The target is a thioredoxin-like fold domain-containing protein from a Dehalococcoidia bacterium. The site is a stretch of strands and loops beside its C-terminal helix, and the binder is a 125-residue nanobody. All structures here are computer models, and every effect on binding is predicted from them rather than measured.

Target sequence: MAQRELYLYVVDGCETCQRARARLESCKTIAARGTLVVRSLSEPSTKRPAALVGVPSVMLEGEIIAMGTPDCCAVGALLAAMDRE

Starting nanobody: QVQLVESGGGSVQAGGSLRLSCVASGDTSSIYEMGWFRQAPGKEREGVAALIVSGGSTYYADSVKGRFTVSLDNAKNTVYLQMNSLKPEDTALYYCAALVFRPRASSGRDFRRYWGQGTQVTVSA

In silico complex, binder last:
Amino acid sequence: MAQRELYLYVVDGCETCQRARARLESCKTIAARGTLVVRSLSEPSTKRPAALVGVPSVMLEGEIIAMGTPDCCAVGALLAAMDRE
Amino acid sequence: QVQLVESGGGSVQAGGSLRLSCVASGDTSSIYEMGWFRQAPGKEREGVAALIVSGGSTYYADSVKGRFTVSLDNAKNTVYLQMNSLKPEDTALYYCAALVFRPRASSGRDFRRYWGQGTQVTVSA
Repeated sequence: MAQRELYLYVVDGCETCQRARARLESCKTIAARGTLVVRSLSEPSTKRPAALVGVPSVMLEGEIIAMGTPDCCAVGALLAAMDRE
Repeated sequence: QVQLVESGGGSVQAGGSLRLSCVASGDTSSIYEMGWFRQAPGKEREGVAALIVSGGSTYYADSVKGRFTVSLDNAKNTVYLQMNSLKPEDTALYYCAALVFRPRASSGRDFRRYWGQGTQVTVSA
């Protein structure tokens, strides 16, 4: 099974981003199927995705699929659906 | 295949309002997210607002938060963008986009984004 990278885009000092990060990092259904990678737009080296609407945002395979404080179960279900045959 | 047709663009003075509509047709049952993007001359396309179909969660770019509202009429497969308190910097070509989460021919599912042709919004000082 390929391990998928799930990107969480944040900025420094964002309380909602901190909550989203904590929720996603503790999510067993995500951890079972992918790797959460946190990207801060406050760092100059971070490229801003063209599809970004706001932060926090979750990117999967180049698409923003969740924003705000996403439902961990919903994200895990998407990962499972992408892997299932 | 999903087809998207925008309407409702036009010219308005600063402070005015416009309502954009986007009708989705074709294989619309797998639409995961509908949203609005815009591109001003000389700038990159940017996200404006998005709506996750399941649950109806909405999201906005900071530059439009409090002024724009995205909504969905599921019965008509139509997403709207209500734009209030318009400013000259809102001038752009506005695109409807649909993110589809659909079965692959072989196995599993993937995301595919479809775009409309755009509708022009011009806000004069």

Residues are numbered sequentially along each chain, without an antibody numbering scheme. At the start, the binder's Y32, F101 and F111 cover a hydrophobic patch formed by target I65, L78, A81 and M82, while its R113 pairs with target E63. Each design is compared with its parent, the best design up to that point.

## Design 1

What does Y59S do in CDR2? It is expected to enhance affinity greatly, and this design becomes the parent. The tyrosine lies against target M67 and hydrogen-bonds to its backbone. Serine still touches M67 but bonds to the backbone of target G54 instead. Binder I52 and S57 now reach target A66 and M67 respectively, while CDR3 loses a backbone bond to target R84. The rigid ring probably fits poorly here, and removing it may let CDR2 settle closer.

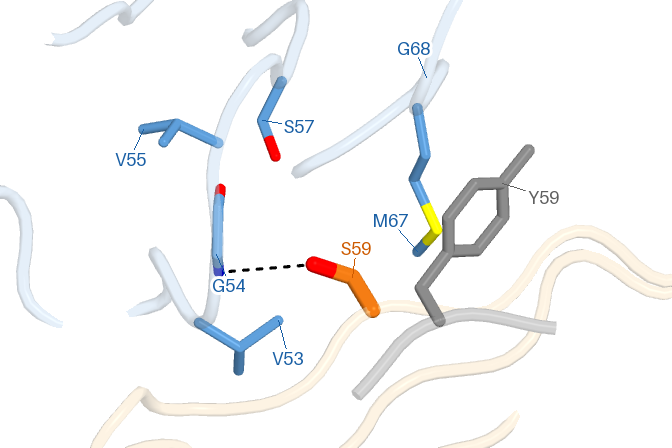
Y59S near target G54 and M67, with the old side chain gray, the new one orange and target residues blue. Each close-up shows one of several predicted models, with close polar atoms joined by dashes; the discussion ignores those that don't recur across predictions.

## Design 2

How do I52K, F101I and G108K fare together? Predicted affinity drops sharply, so the parent stays. In the parent, I52 rests on target A66 and M67, F101 covers target L78, A81 and M82, and G108 only grazes the helix. The variant has no reliably modelled position on the target. A charge at one greasy contact and a smaller side chain at another are plausible causes, but they cannot be separated.

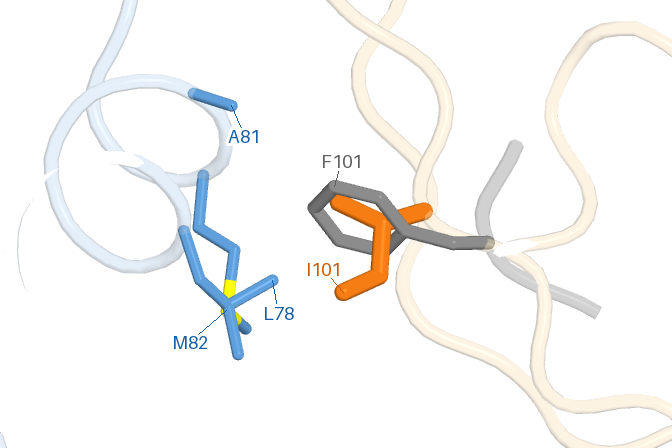
F101I beside target L78, A81 and M82.

## Design 3

What follows from S59Y, A105P and S107R? A large reduction in affinity is expected, and none is kept. Tyrosine returns to the backbone of target M67, and binder I52 and S57 lose their packing. In CDR3, R107 gains a backbone bond to target E85, while position 105 stays out of contact. This largely reverses design 1, which makes the tyrosine the likeliest cause.

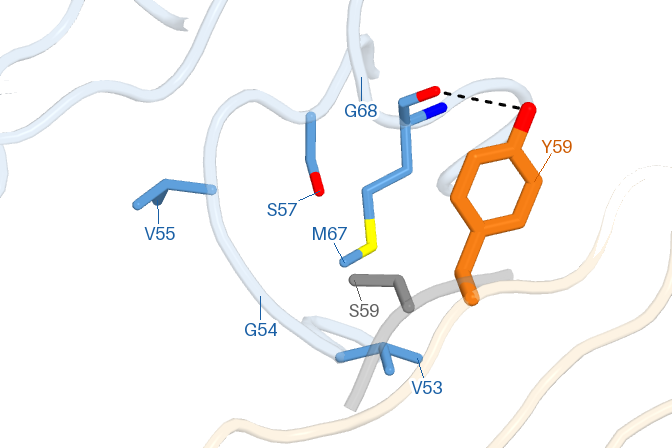
S59Y among target V53, G54, V55 and M67.

## Design 4

And if S59Y comes with E33N and S57N? The set is expected to reduce affinity, leaving the parent in place. In CDR1, N33 bonds to the backbone of target I64, which the glutamate hardly reached. Binder N57 loses the serine's contact with target M67, and Y59 again trades the G54 bond for one to M67. The new bond at 33 apparently cannot offset the CDR2 changes.

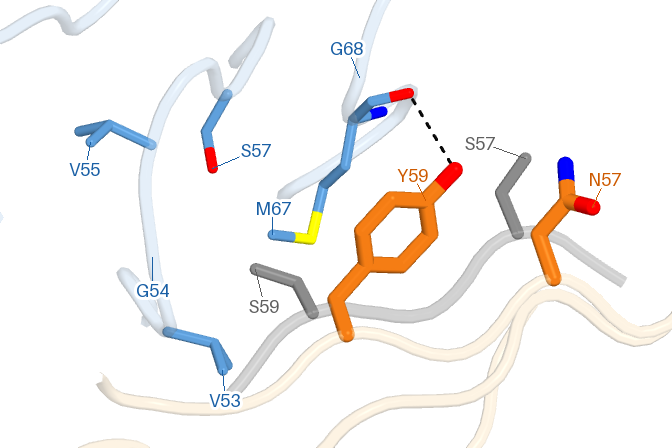
S59Y and S57N near target G54 and M67.

## Design 5

What about I52V, L99M and R109Y? These are expected to reduce affinity severely and are dropped. The parent's I52 touches target A66 and M67, L99 lies against target E63, and R109 makes a backbone bond with target A81. The variant finds no dependable binding arrangement, so there are no new contacts to show which mutation is responsible.

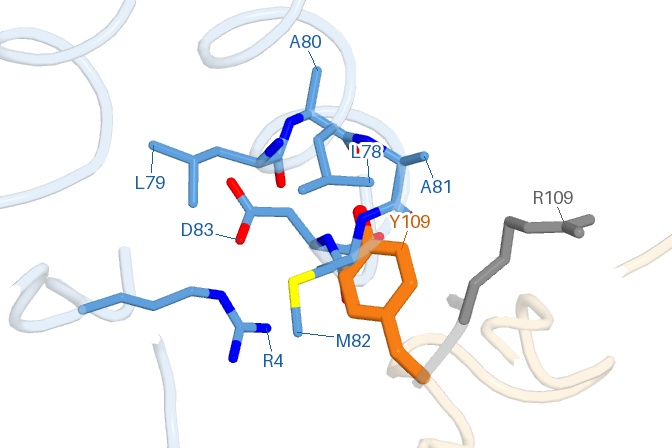
R109Y, with the variant laid onto the parent's pose, near target L78, A81 and M82.

## Design 6

Does S30R matter in CDR1? Predicted affinity is essentially unchanged, and the parent remains. Neither serine nor arginine makes lasting contact with the target, so the added charge has no evident partner. Binder S57 slips off target M67 at no apparent cost.

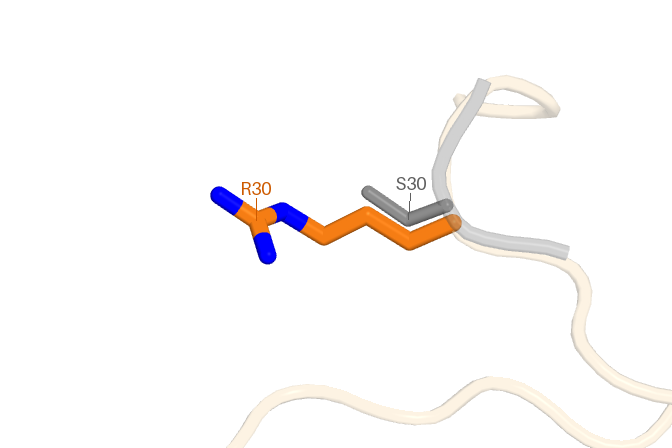
S30R, with no target residue close enough to be drawn.

## Design 7

How does CDR3 take F101M, R109L and F111K? Affinity is expected to fall, so they are not carried forward. M101 touches target I65 instead of the helix residues L78, A81 and M82. K111 leaves target I65, L78 and M82 for the acidic E61 and E63. L109 gives up target A81 for L60, E61 and M82, and binder Y32 loses target L78. The new contacts seem a poor substitute for aromatic cover of the hydrophobic patch.

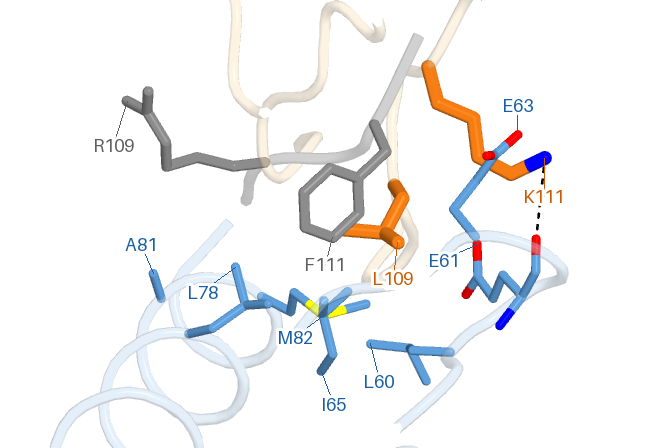
F111K and R109L near target E61, E63, I65, L78 and M82.

## Design 8

What happens with S107E in CDR3? No real change in affinity is expected, and the parent is retained. Serine merely brushes target R84, and glutamate forms no stable contact despite its opposite charge. Binder F111 picks up target E61 without a clear benefit.

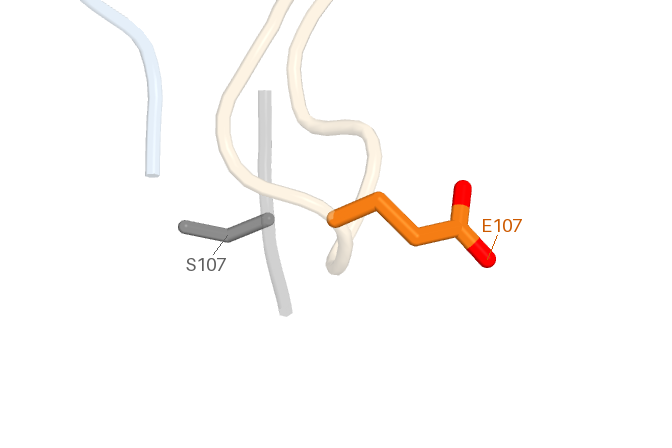
S107E, with the old binder laid onto the new pose and no target residue near enough to draw.

## Design 9

What do S30R, E33N and S59M achieve together? They are expected to enhance affinity, and all pass into the new parent. M59 gives up the serine's hydrogen bond but spreads across target V53, G54, V55, P56 and M67. N33 bonds to the backbone of target I64, while R30 remains out of contact. Binder A50 gains target M67 as binder S57 loses it. A flexible, nonpolar methionine may follow this loop better than a stiff ring, though its share of the gain cannot be separated from the others'.

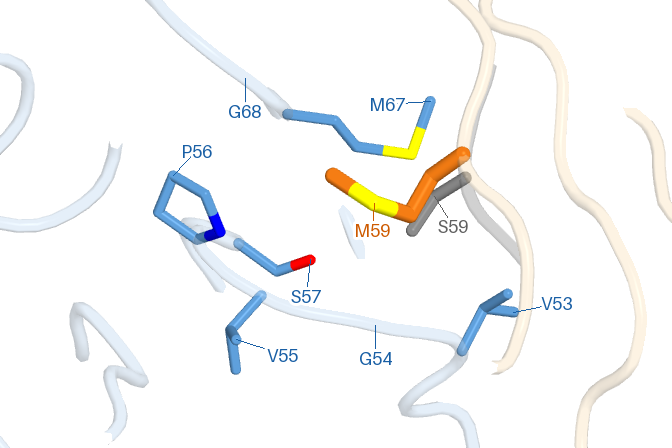
S59M beside target V53, G54, V55, P56 and M67.

## Design 10

What is the effect of P103F in CDR3? It is expected to reduce affinity and is set aside. Proline sits against target A81, whereas phenylalanine reaches the charged target E85, a poorer partner for a nonpolar ring. Binder F111 also loses target L78. Proline may help hold the loop in a shape that covers the helix.

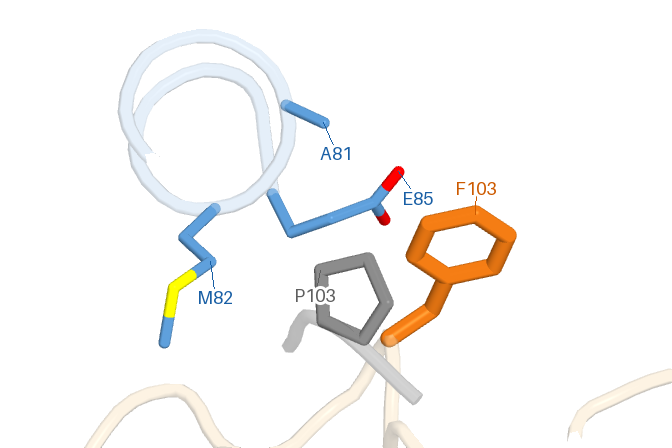
P103F near target A81, M82 and E85.

## Design 11

Does L99I make a difference in CDR3? Expected affinity stays about level, so the parent keeps its leucine. These similarly sized side chains both lie against target E63. Binder D110 gains a backbone hydrogen bond to target E61, with no clear reward.

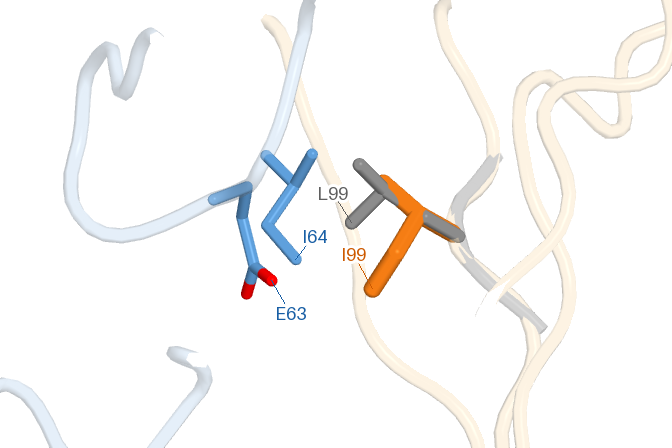
L99I next to target E63 and I64.

## Design 12

What comes of D110Q in CDR3? The predicted effect on affinity is negligible, and the mutation is not kept. Aspartate touches target M82 but sits near the like charge of target E61. Glutamine removes that pairing, keeps the M82 contact and bonds to its backbone. This looks favorable, and the contacts do not explain the lack of gain.

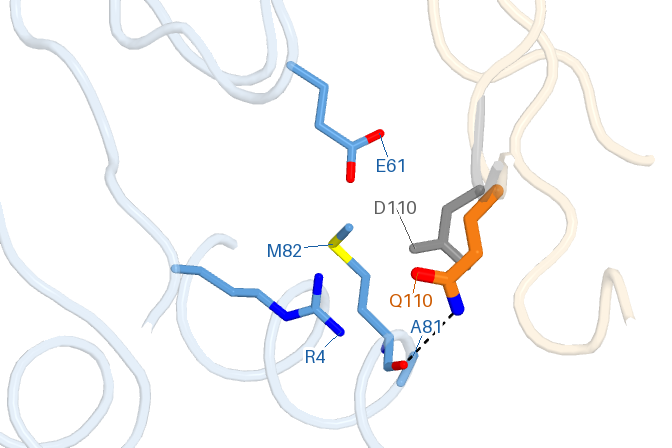
D110Q among target R4, E61, A81 and M82.

## Design 13

Where do M59Y, R109N and R113L lead? Affinity is expected to fall steeply, and the parent stands. The nanobody sits differently on the target. Y59 bonds to the backbone of target M67 and loses methionine's contacts with G54, V55 and P56. L113 lands on target V55, abandoning arginine's salt bridge with E63. N109 skims the target near L41 to T46, where the arginine had no steady partner. The tyrosine and the lost salt bridge are both plausible causes.

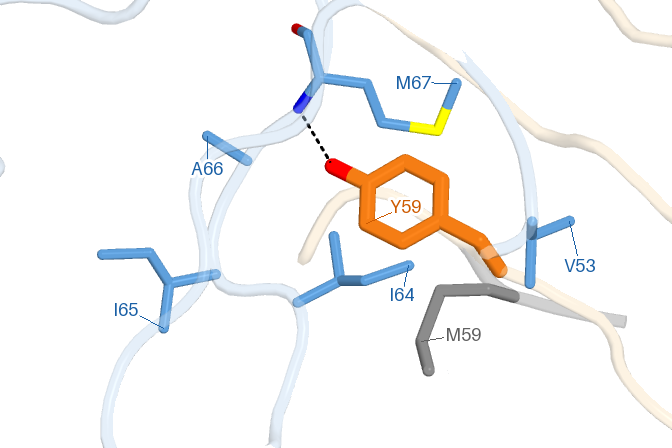
M59Y, with the old binder laid onto the new pose, near target V53, I64, A66 and M67.

## Design 14

How does R104K compare in CDR3? It is expected to leave affinity much the same, so the parent is unchanged. Arginine forms a salt bridge with target E85, while lysine rests against target R84 instead. That bridge, at the very end of the target chain, seems to contribute little.

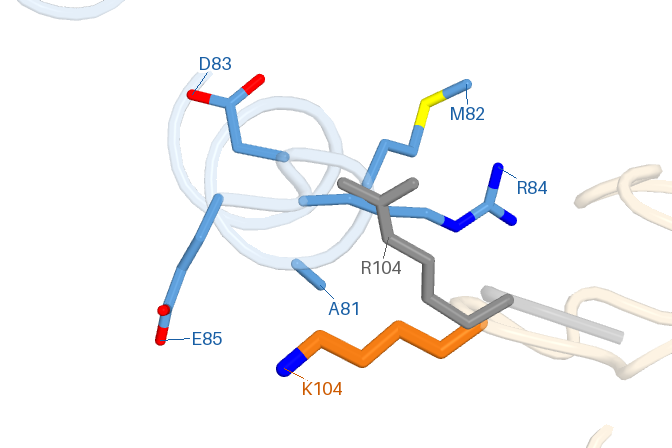
R104K near target R84 and E85.

## Design 15

What results from Y32R, I52T and R104Y? Reduced affinity is predicted, and the mutations are discarded. R32 keeps the bond to the backbone of target I65 and the contact with L78, but no longer packs against I65. T52 loses target A66 and scarcely reaches M67, and Y104 lets go of target E85. Since design 14 tolerates losing that salt bridge, thinner hydrophobic packing is the likelier explanation.

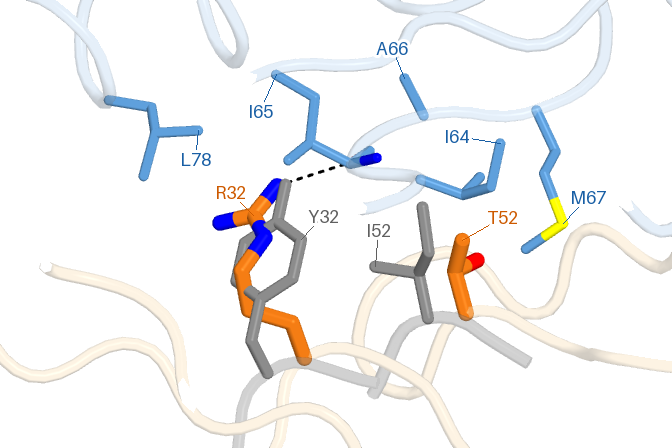
Y32R and I52T beside target I65, A66, M67 and L78.

## Design 16

What does L99V do in CDR3? It is expected to enhance affinity and is carried forward. Valine still touches target E63, binder F111 now reaches E63 too, and binder D110 gains a backbone bond to target E61. Isoleucine produces that same bond without a gain, so valine's smaller size may be what counts, letting the loop draw closer.

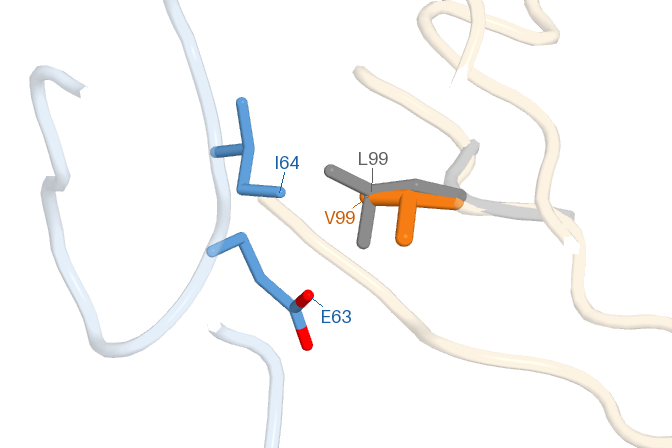
L99V next to target E63 and I64.

## What the predictions favor

Design 16 is the best overall. It differs from the start by S30R, E33N, Y59M and L99V, and its predicted affinity is far higher.

Final nanobody: QVQLVESGGGSVQAGGSLRLSCVASGDTSRIYNMGWFRQAPGKEREGVAALIVSGGSTMYADSVKGRFTVSLDNAKNTVYLQMNSLKPEDTALYYCAAVVFRPRASSGRDFRRYWGQGTQVTVSA

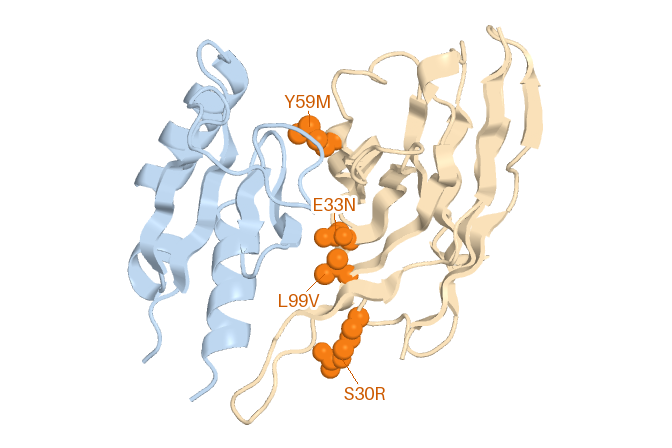
The final complex, with the target pale blue, the binder pale orange and side chains that differ from the start as orange spheres.

The predictions favor aromatic side chains at binder positions 32, 101 and 111, covering target I65, L78, A81 and M82, and isoleucine at 52 against target A66 and M67. Every design that replaces one of these fares worse, although always with other mutations present. Binder position 59 does well with serine, and the best design has methionine there, lying along target V53 to P56 and M67.

Along the target's strand, the favored arrangement has binder Y32 and N33 bonding to the backbone of I65 and I64, with a compact V99 and a positive R113 at target E63. Proline at binder position 103 suits target A81.

The models argue against tyrosine at 59, phenylalanine at 103, and polar or charged replacements for the binder's hydrophobic contacts. The single mutations tried at its positions 30, 104, 107 and 110 make little predicted difference, so this target appears to reward close nonpolar fit more than extra polar contacts at the rim.